# A nanobody against a TACK group nucleotidyl transferase domain protein

The target is a polymerase nucleotidyl transferase domain-containing protein from the TACK group.

Target sequence: MEDAEIIRRRLRAREEAIRRVRSFAESLRGRYAVVLVGSYARGDFNVWSDVDVVVVGDFAGNPLERLKGIDAPPGFEIIPLTPAELVERALKRDPLALEVLSTGVVVRDDFGLVERLKALGFRR

Starting nanobody, numbered sequentially along the chain: EVQLVESGGGLVQAGGSLRLFCAASGFTFSSYAMAWLRQAPGKRREWVALIKTDGTTYYADSVKDRFTISRDNAKNTVSLQMNSLKPEDTAIYFCARLDEYLEILWGQGTQVTVSS

Computed backbone of the complex, before any changes:
Amino acid sequence: MEDAEIIRRRLRAREEAIRRVRSFAESLRGRYAVVLVGSYARGDFNVWSDVDVVVVGDFAGNPLERLKGIDAPPGFEIIPLTPAELVERALKRDPLALEVLSTGVVVRDDFGLVERLKALGFRR
Amino acid sequence: EVQLVESGGGLVQAGGSLRLFCAASGFTFSSYAMAWLRQAPGKRREWVALIKTDGTTYYADSVKDRFTISRDNAKNTVSLQMNSLKPEDTAIYFCARLDEYLEILWGQGTQVTVSS
């Protein structure tokens, strides 16, 4: 298989993942930010990779309780955060927050939060 | 009405110190995180230091170990102690009130100029 065809197949697979994340994000009722992270966002995924999605919302409770209200497609790994938790992780330079602010693909941001974090210099 | 009034800016030589103050009014001060941000000539406004309601502090790497943010909930004030000042610290410094969504209310700012 030619290297160019391998690259095109991977780009199409990444684009399909983004379309699936966008469709999922549109299905959420309420106020959310939704960011594709991980290997699909970076482009280094394989056929076994989960689609890692940070969902920022005005959640109550622990992560398991938050997930009960989210109907995620097969193969998605949902990371549910509150706005305050995302900000705290960014202040601590947590790797997940740094991914959100760098390689992450923002498909929805009802808060404007990711843009403000970048603009105020929190990306580092 | 909500007001943030900065003071304490001025001209200082490199290596010197300066203390900024922010007087807050018109809101429940103890319920909000407070910050200092700065805008250097030709640059975006960016965060410098943040203090949460519980007293936890965070600093931008460029000012860590040189600047200290503090708050006094009884007096509704935020201060920024700036030590070992460098010419690159020259900027307009803004006091800011933040909520958990980073929706920000700004003061008018105070000029800090560090000469070499």

Every structure, gain, loss and tie below was computed rather than measured.

## Round 1: Tyr101→Met + Glu103→Tyr

In the nanobody's CDR3, Tyr101 hydrogen-bonded to target Asp58 and Arg116 and packed against Pro83 and Phe111, while Glu103 formed a salt bridge with target Arg31. The variant greatly underperformed the starting design in silico. No reliable pose emerged, perhaps because two polar anchors disappeared together.

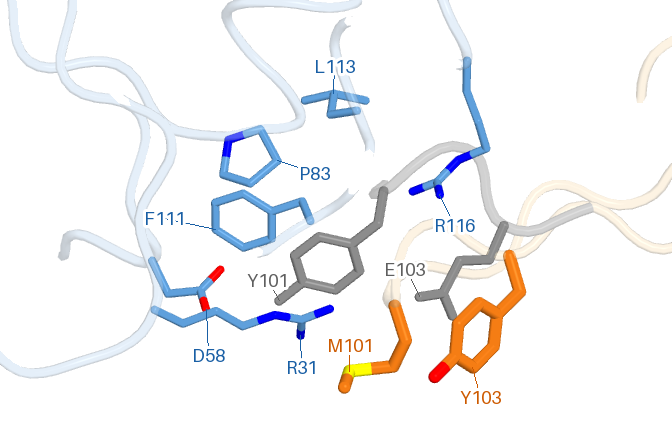
Tyr101→Met + Glu103→Tyr overlaid on the earlier pose near target Arg31, Asp58 and Phe111, with old side chains gray, new ones orange and target residues blue. Only one of the repeated predictions is pictured each time, with dashes for its possible hydrogen bonds; a bond that most other predictions lack is treated as absent in the text.

## Round 2: Leu50→Ile + Glu100→Asp

Leu50 in CDR2 rested on target Leu91, and Glu100 in CDR3 grazed target Pro83, Ala84 and Val87. The modelled interface improved, making this variant the reference. Asp100 settled against target Ala84, while Ile50 and Leu102 both reached target Phe122. The shorter acid may fit better beside the helix, although either mutation could be responsible.

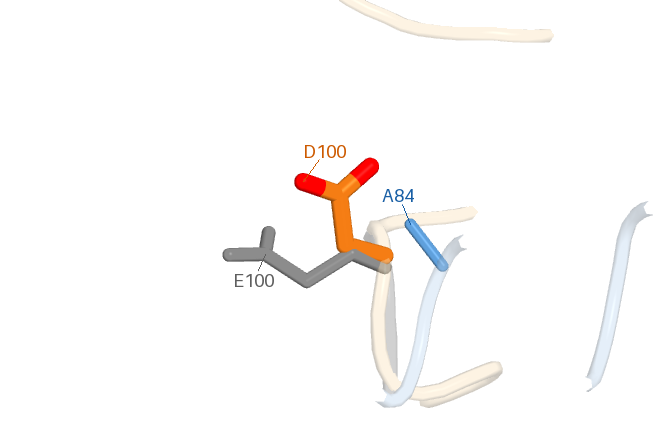
Glu100→Asp beside target Ala84.

## Round 3: Thr56→Ile + Leu102→Phe

Thr56 in CDR2 had no lasting target contact. Leu102 in CDR3 lay against a hydrophobic patch of target Val87, Leu113, Leu117 and Phe122. Predicted binding was essentially unchanged, so the reference stayed. Ile56 remained uninvolved and Phe102 added target Leu120, suggesting that the patch had room for a ring.

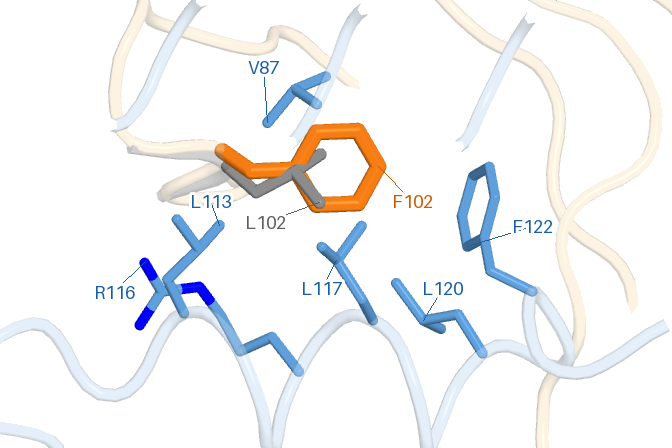
Leu102→Phe among target Val87, Leu117, Leu120 and Phe122.

## Round 4: Lys52→Phe + Asp100→Leu

Lys52 in CDR2 made a salt bridge with target Glu88, and Asp100 touched target Ala84. This was a far poorer predicted binder and was dropped. The nanobody docked differently, with Phe52 on target Leu113, Arg116, Leu117 and Leu120, and Leu100 on target Leu91 and Leu120. Trading charges for greasy side chains probably weakened what specified the original orientation.

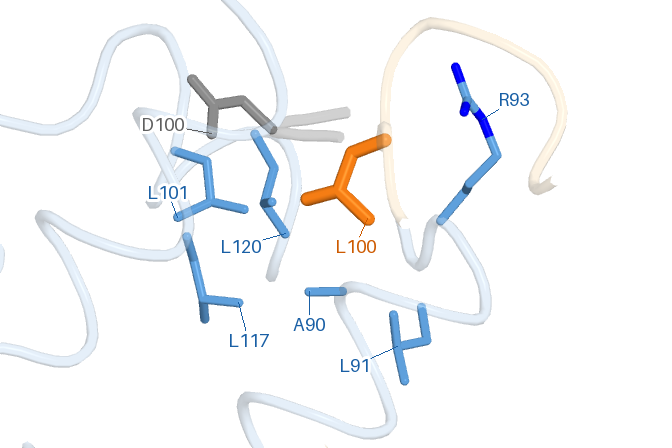
Asp100→Leu near target Leu91, Arg93 and Leu120, with the old binder overlaid on the new pose.

## Round 5: Thr53→Ser + Leu102→Phe

Thr53 in CDR2 made no steady contact, and Leu102 occupied the target's hydrophobic patch. The result was a computed tie, and neither mutation was kept. Ser53 found no partner, while Phe102 again reached target Leu120. An extra contact need not bring a predicted gain.

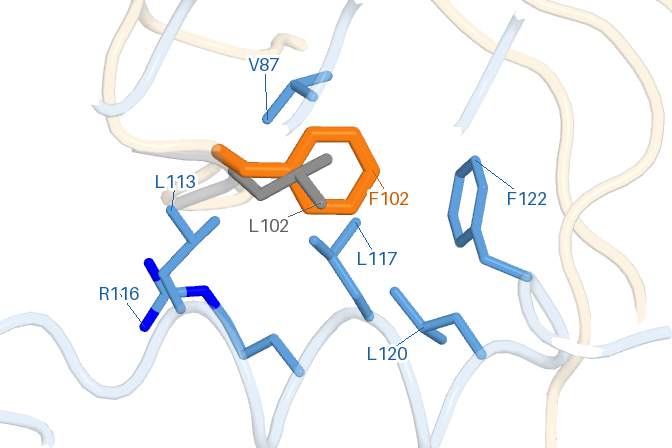
Leu102→Phe with target Leu113, Leu117, Leu120 and Phe122.

## Round 6: Lys52→Arg + Tyr101→Phe

Lys52 paired with target Glu88, and Tyr101 hydrogen-bonded to target Asp58. Conservative as they were, the mutations produced a large predicted loss and were discarded. Arg52 kept the salt bridge and Phe101 still packed on target Pro83 and Phe111, but the Asp58 bond vanished. Trp47 and Leu102 also lost target Gly121 and Phe122, respectively. The missing hydroxyl is a plausible cause, though arginine's bulk may have contributed.

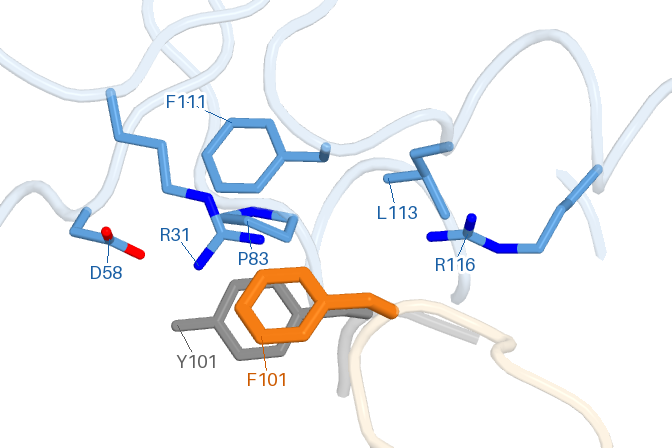
Tyr101→Phe near target Asp58, Pro83 and Phe111.

## Round 7: Asp100→Val + Tyr101→Asn

Asp100 sat against target Ala84, and Tyr101 spanned target Asp58, Pro83 and Phe111. The modelled interface deteriorated sharply, leaving the reference in place. The variant could not be positioned with confidence. Asparagine can form hydrogen bonds, but probably lacked tyrosine's reach and packing surface.

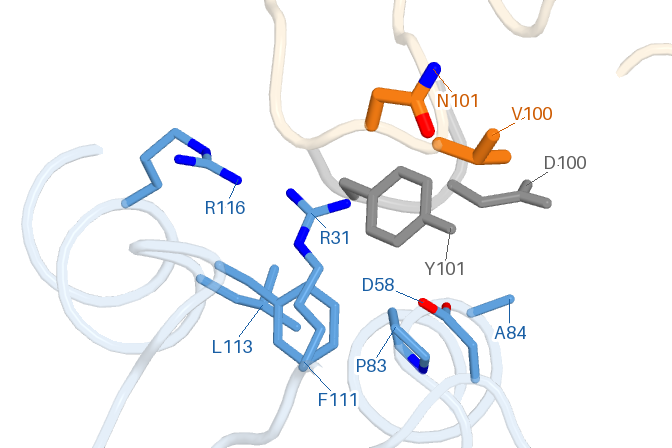
Asp100→Val + Tyr101→Asn overlaid on the earlier pose near target Asp58, Pro83 and Ala84.

## Round 8: Tyr58→Trp + Asp100→Phe

Tyr58 in CDR2 hydrogen-bonded to target Glu88 and leaned on Leu91, while Asp100 contacted target Ala84. The pair was expected to hurt binding badly and was rejected. With no trustworthy pose to inspect, crowding by the larger rings and loss of the hydroxyl remained only possible explanations.

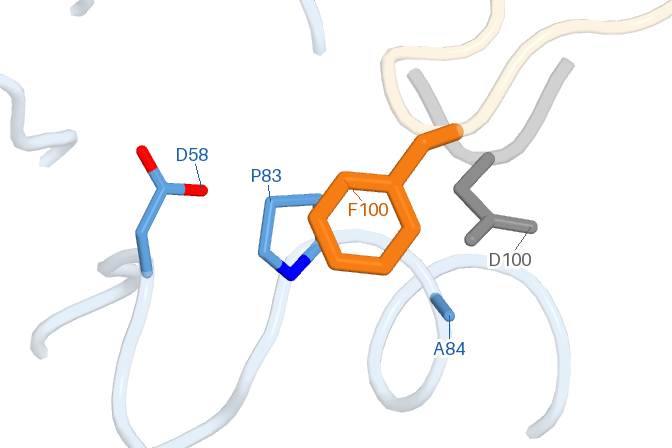
Asp100→Phe near target Asp58, Pro83 and Ala84.

## Round 9: Asp99→Asn + Ile104→Phe

Both positions lie in CDR3, where Asp99 had no consistent target partner and Ile104 packed on target Leu120. This variant outperformed the reference in silico and replaced it. Asn99 still made no steady contact and Phe104 still met Leu120, so the contacts did not explain the gain. The ring may have covered the leucine better, or removing a charge may have suited the loop.

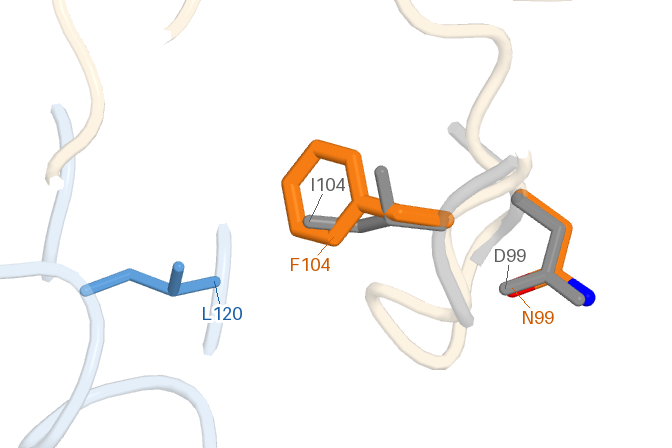
Asp99→Asn + Ile104→Phe, shown with target Leu120.

## Round 10: Lys52→Arg + Asp100→Gly

Lys52 bridged to target Glu88, and Asp100 packed on target Ala84. A steep predicted loss followed, and the reference stood. Arg52 preserved the bridge, but Gly100 only brushed target Pro83, Ala84 and Val87. Glycine may have loosened the loop, although Arg52, shared with round 6, was also suspect.

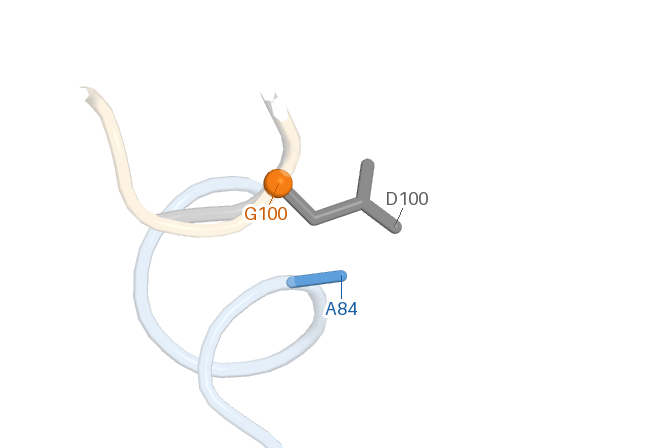
Asp100→Gly beside target Ala84.

## Round 11: Tyr58→Phe + Asp100→Lys

Tyr58 engaged target Glu88 and Leu91, and Asp100 adjoined target Ala84. The variant fell far below the reference in silico and was set aside. Its pose was uncertain. Removing the hydroxyl that bonded to Glu88, or putting a long, positive side chain at position 100, could each have unsettled it.

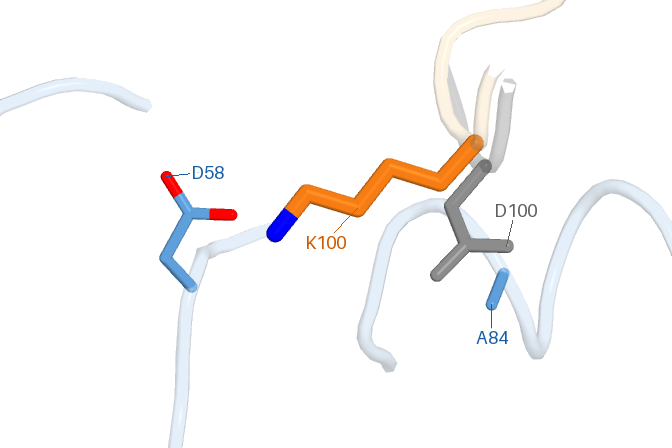
Asp100→Lys near target Asp58 and Ala84.

## Round 12: Leu102→Arg + Phe104→Asp

Leu102 packed on target Val87, Leu113, Arg116, Leu117 and Phe122, and Phe104 covered target Leu120. These mutations gave a much poorer predicted binder and were not retained. No dependable pose was found, probably because burying charges against a largely nonpolar surface strips away their water with little compensation.

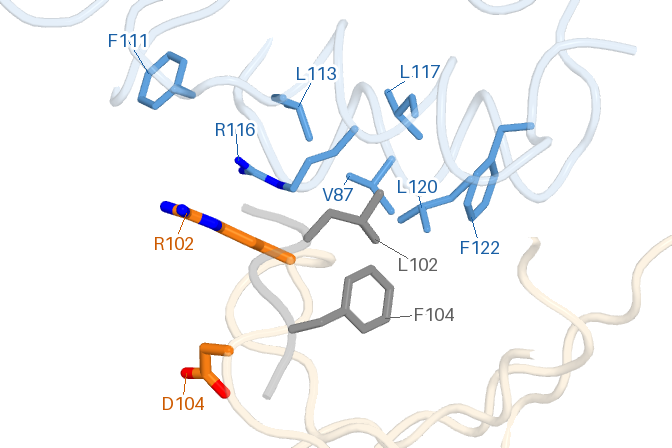
Leu102→Arg + Phe104→Asp overlaid on the earlier pose near target Val87, Leu117 and Leu120.

## Round 13: Tyr58→Phe + Tyr101→Leu

Tyr58 and Tyr101 hydrogen-bonded to target Glu88 and Asp58, respectively. The modelled interface deteriorated severely, so both tyrosines stayed. Phe58 packed on target Leu91 and Lys92, and Leu101 on target Pro83 and Phe111, but both bonds to the acids were gone. Trp47 and Ile50 lost contacts too, and Leu102 lost its backbone hydrogen bond to target Arg116. Packing alone apparently could not replace the hydroxyls.

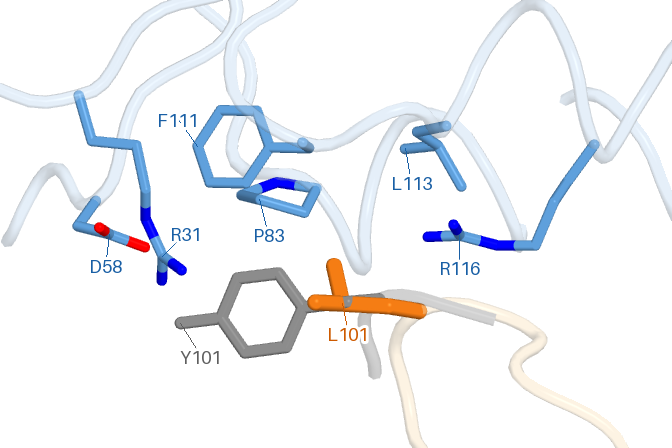
Tyr101→Leu near target Asp58, Pro83 and Phe111.

## Round 14: Tyr59→Trp + Leu102→Phe

Tyr59 in CDR2 had no persistent target contact, while Leu102 sat in the target's hydrophobic patch. The combination was expected to help binding and became the reference. Trp59 made a backbone hydrogen bond to target Arg93, and Phe102 exchanged target Leu113 for Leu120. Asp100 gained a backbone bond with target Ala84 and Glu103 packed on target Arg116, while Trp47 and Ile50 lost target Gly121 and Phe122, respectively. The earlier ties involving Phe102 hint at a role for Trp59, but it was never tested alone.

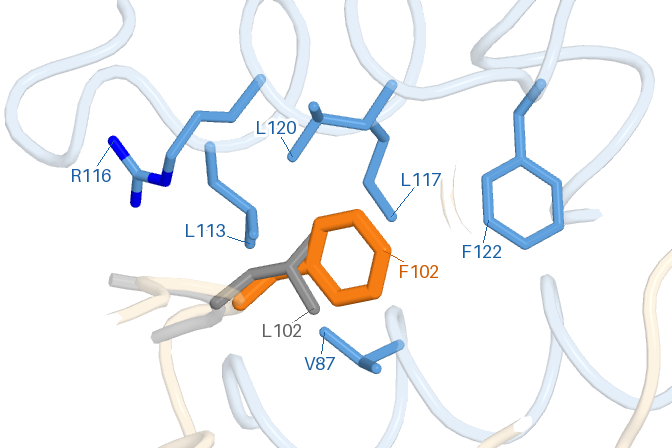
Leu102→Phe among target Val87, Arg116, Leu120 and Phe122.

## Round 15: Trp59→Asn + Tyr101→Ser

Trp59 bonded to target Arg93, and Tyr101 to target Asp58 and Arg116. The predicted loss was large, and the reference held. No convincing pose formed. Serine retained a hydroxyl, but was presumably too short to reach Asp58 or cover target Pro83 and Phe111.

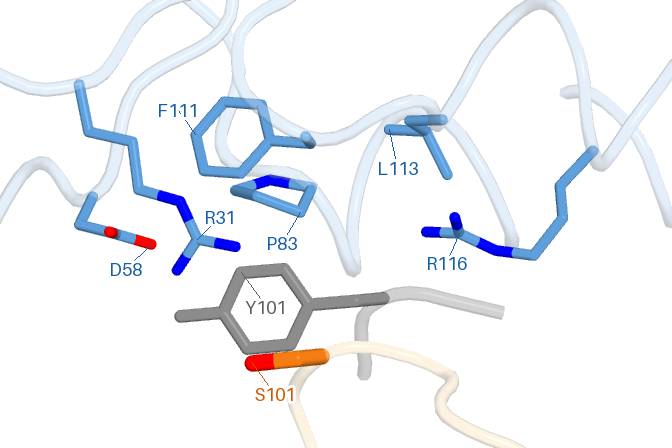
Tyr101→Ser overlaid on the earlier pose near target Asp58, Pro83 and Phe111.

## Round 16: Asp100→Leu + Glu103→Asp

Asp100 packed and hydrogen-bonded against target Ala84, while Glu103 both packed on and formed a salt bridge with target Arg116. The variant underperformed heavily in silico and was dropped. Leu100 lost the backbone bond and only skimmed target Pro83 and Ala84. Asp103 kept the bridge without the packing, and Ile50 and Phe102 lost target Leu91 and Arg116, respectively. Both mutations may have disturbed how CDR3 was seated.

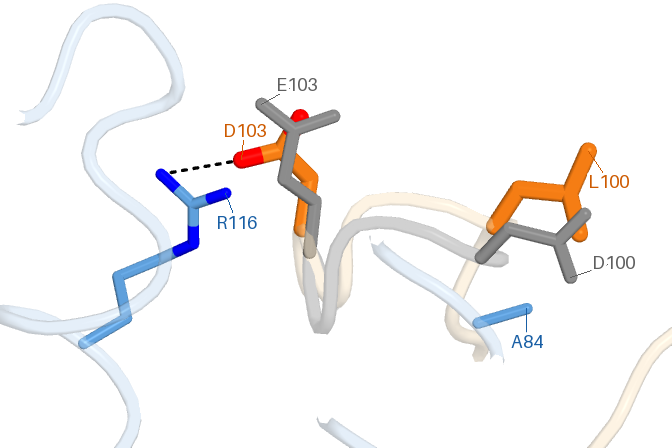
Asp100→Leu + Glu103→Asp beside target Ala84 and Arg116.

## The final design and what the target wants

The round 14 design was the best overall, a far better predicted binder than the start, with a confidently modelled interface. It carried Leu50→Ile + Tyr59→Trp + Asp99→Asn + Glu100→Asp + Leu102→Phe + Ile104→Phe.

Final sequence: EVQLVESGGGLVQAGGSLRLFCAASGFTFSSYAMAWLRQAPGKRREWVAIIKTDGTTYWADSVKDRFTISRDNAKNTVSLQMNSLKPEDTAIYFCARLNDYFEFLWGQGTQVTVSS

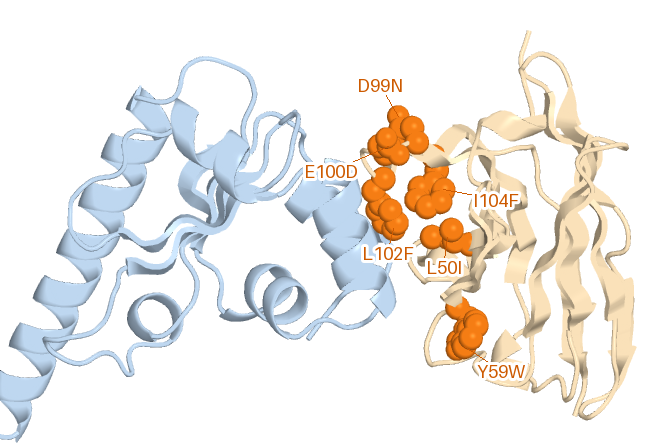
The final complex, with the target pale blue, the binder pale orange and side chains that differ from the start as orange spheres.

The predictions favor a hydrophobic center ringed by polar anchors. Nanobody position 102 suited leucine or phenylalanine against target Val87, Leu117 and Phe122, and Phe104 covered target Leu120. Trp47 and Ile50 packed on target Leu91.

Around that center, the models favor Tyr101 facing target Asp58, Tyr58 and Lys52 facing target Glu88, and the short Asp100 against target Ala84. Glu103 paired with target Arg116, while Trp59 and the unmutated Asp61 engaged target Arg93.

The predictions argue against replacing Tyr58, Tyr101 or Lys52, putting charges at 102 and 104, or giving position 100 a hydrophobic residue, glycine or lysine. Because mutations always came in pairs, these preferences are inferences, firmest where losses recurred with different partners, as at positions 100 and 101.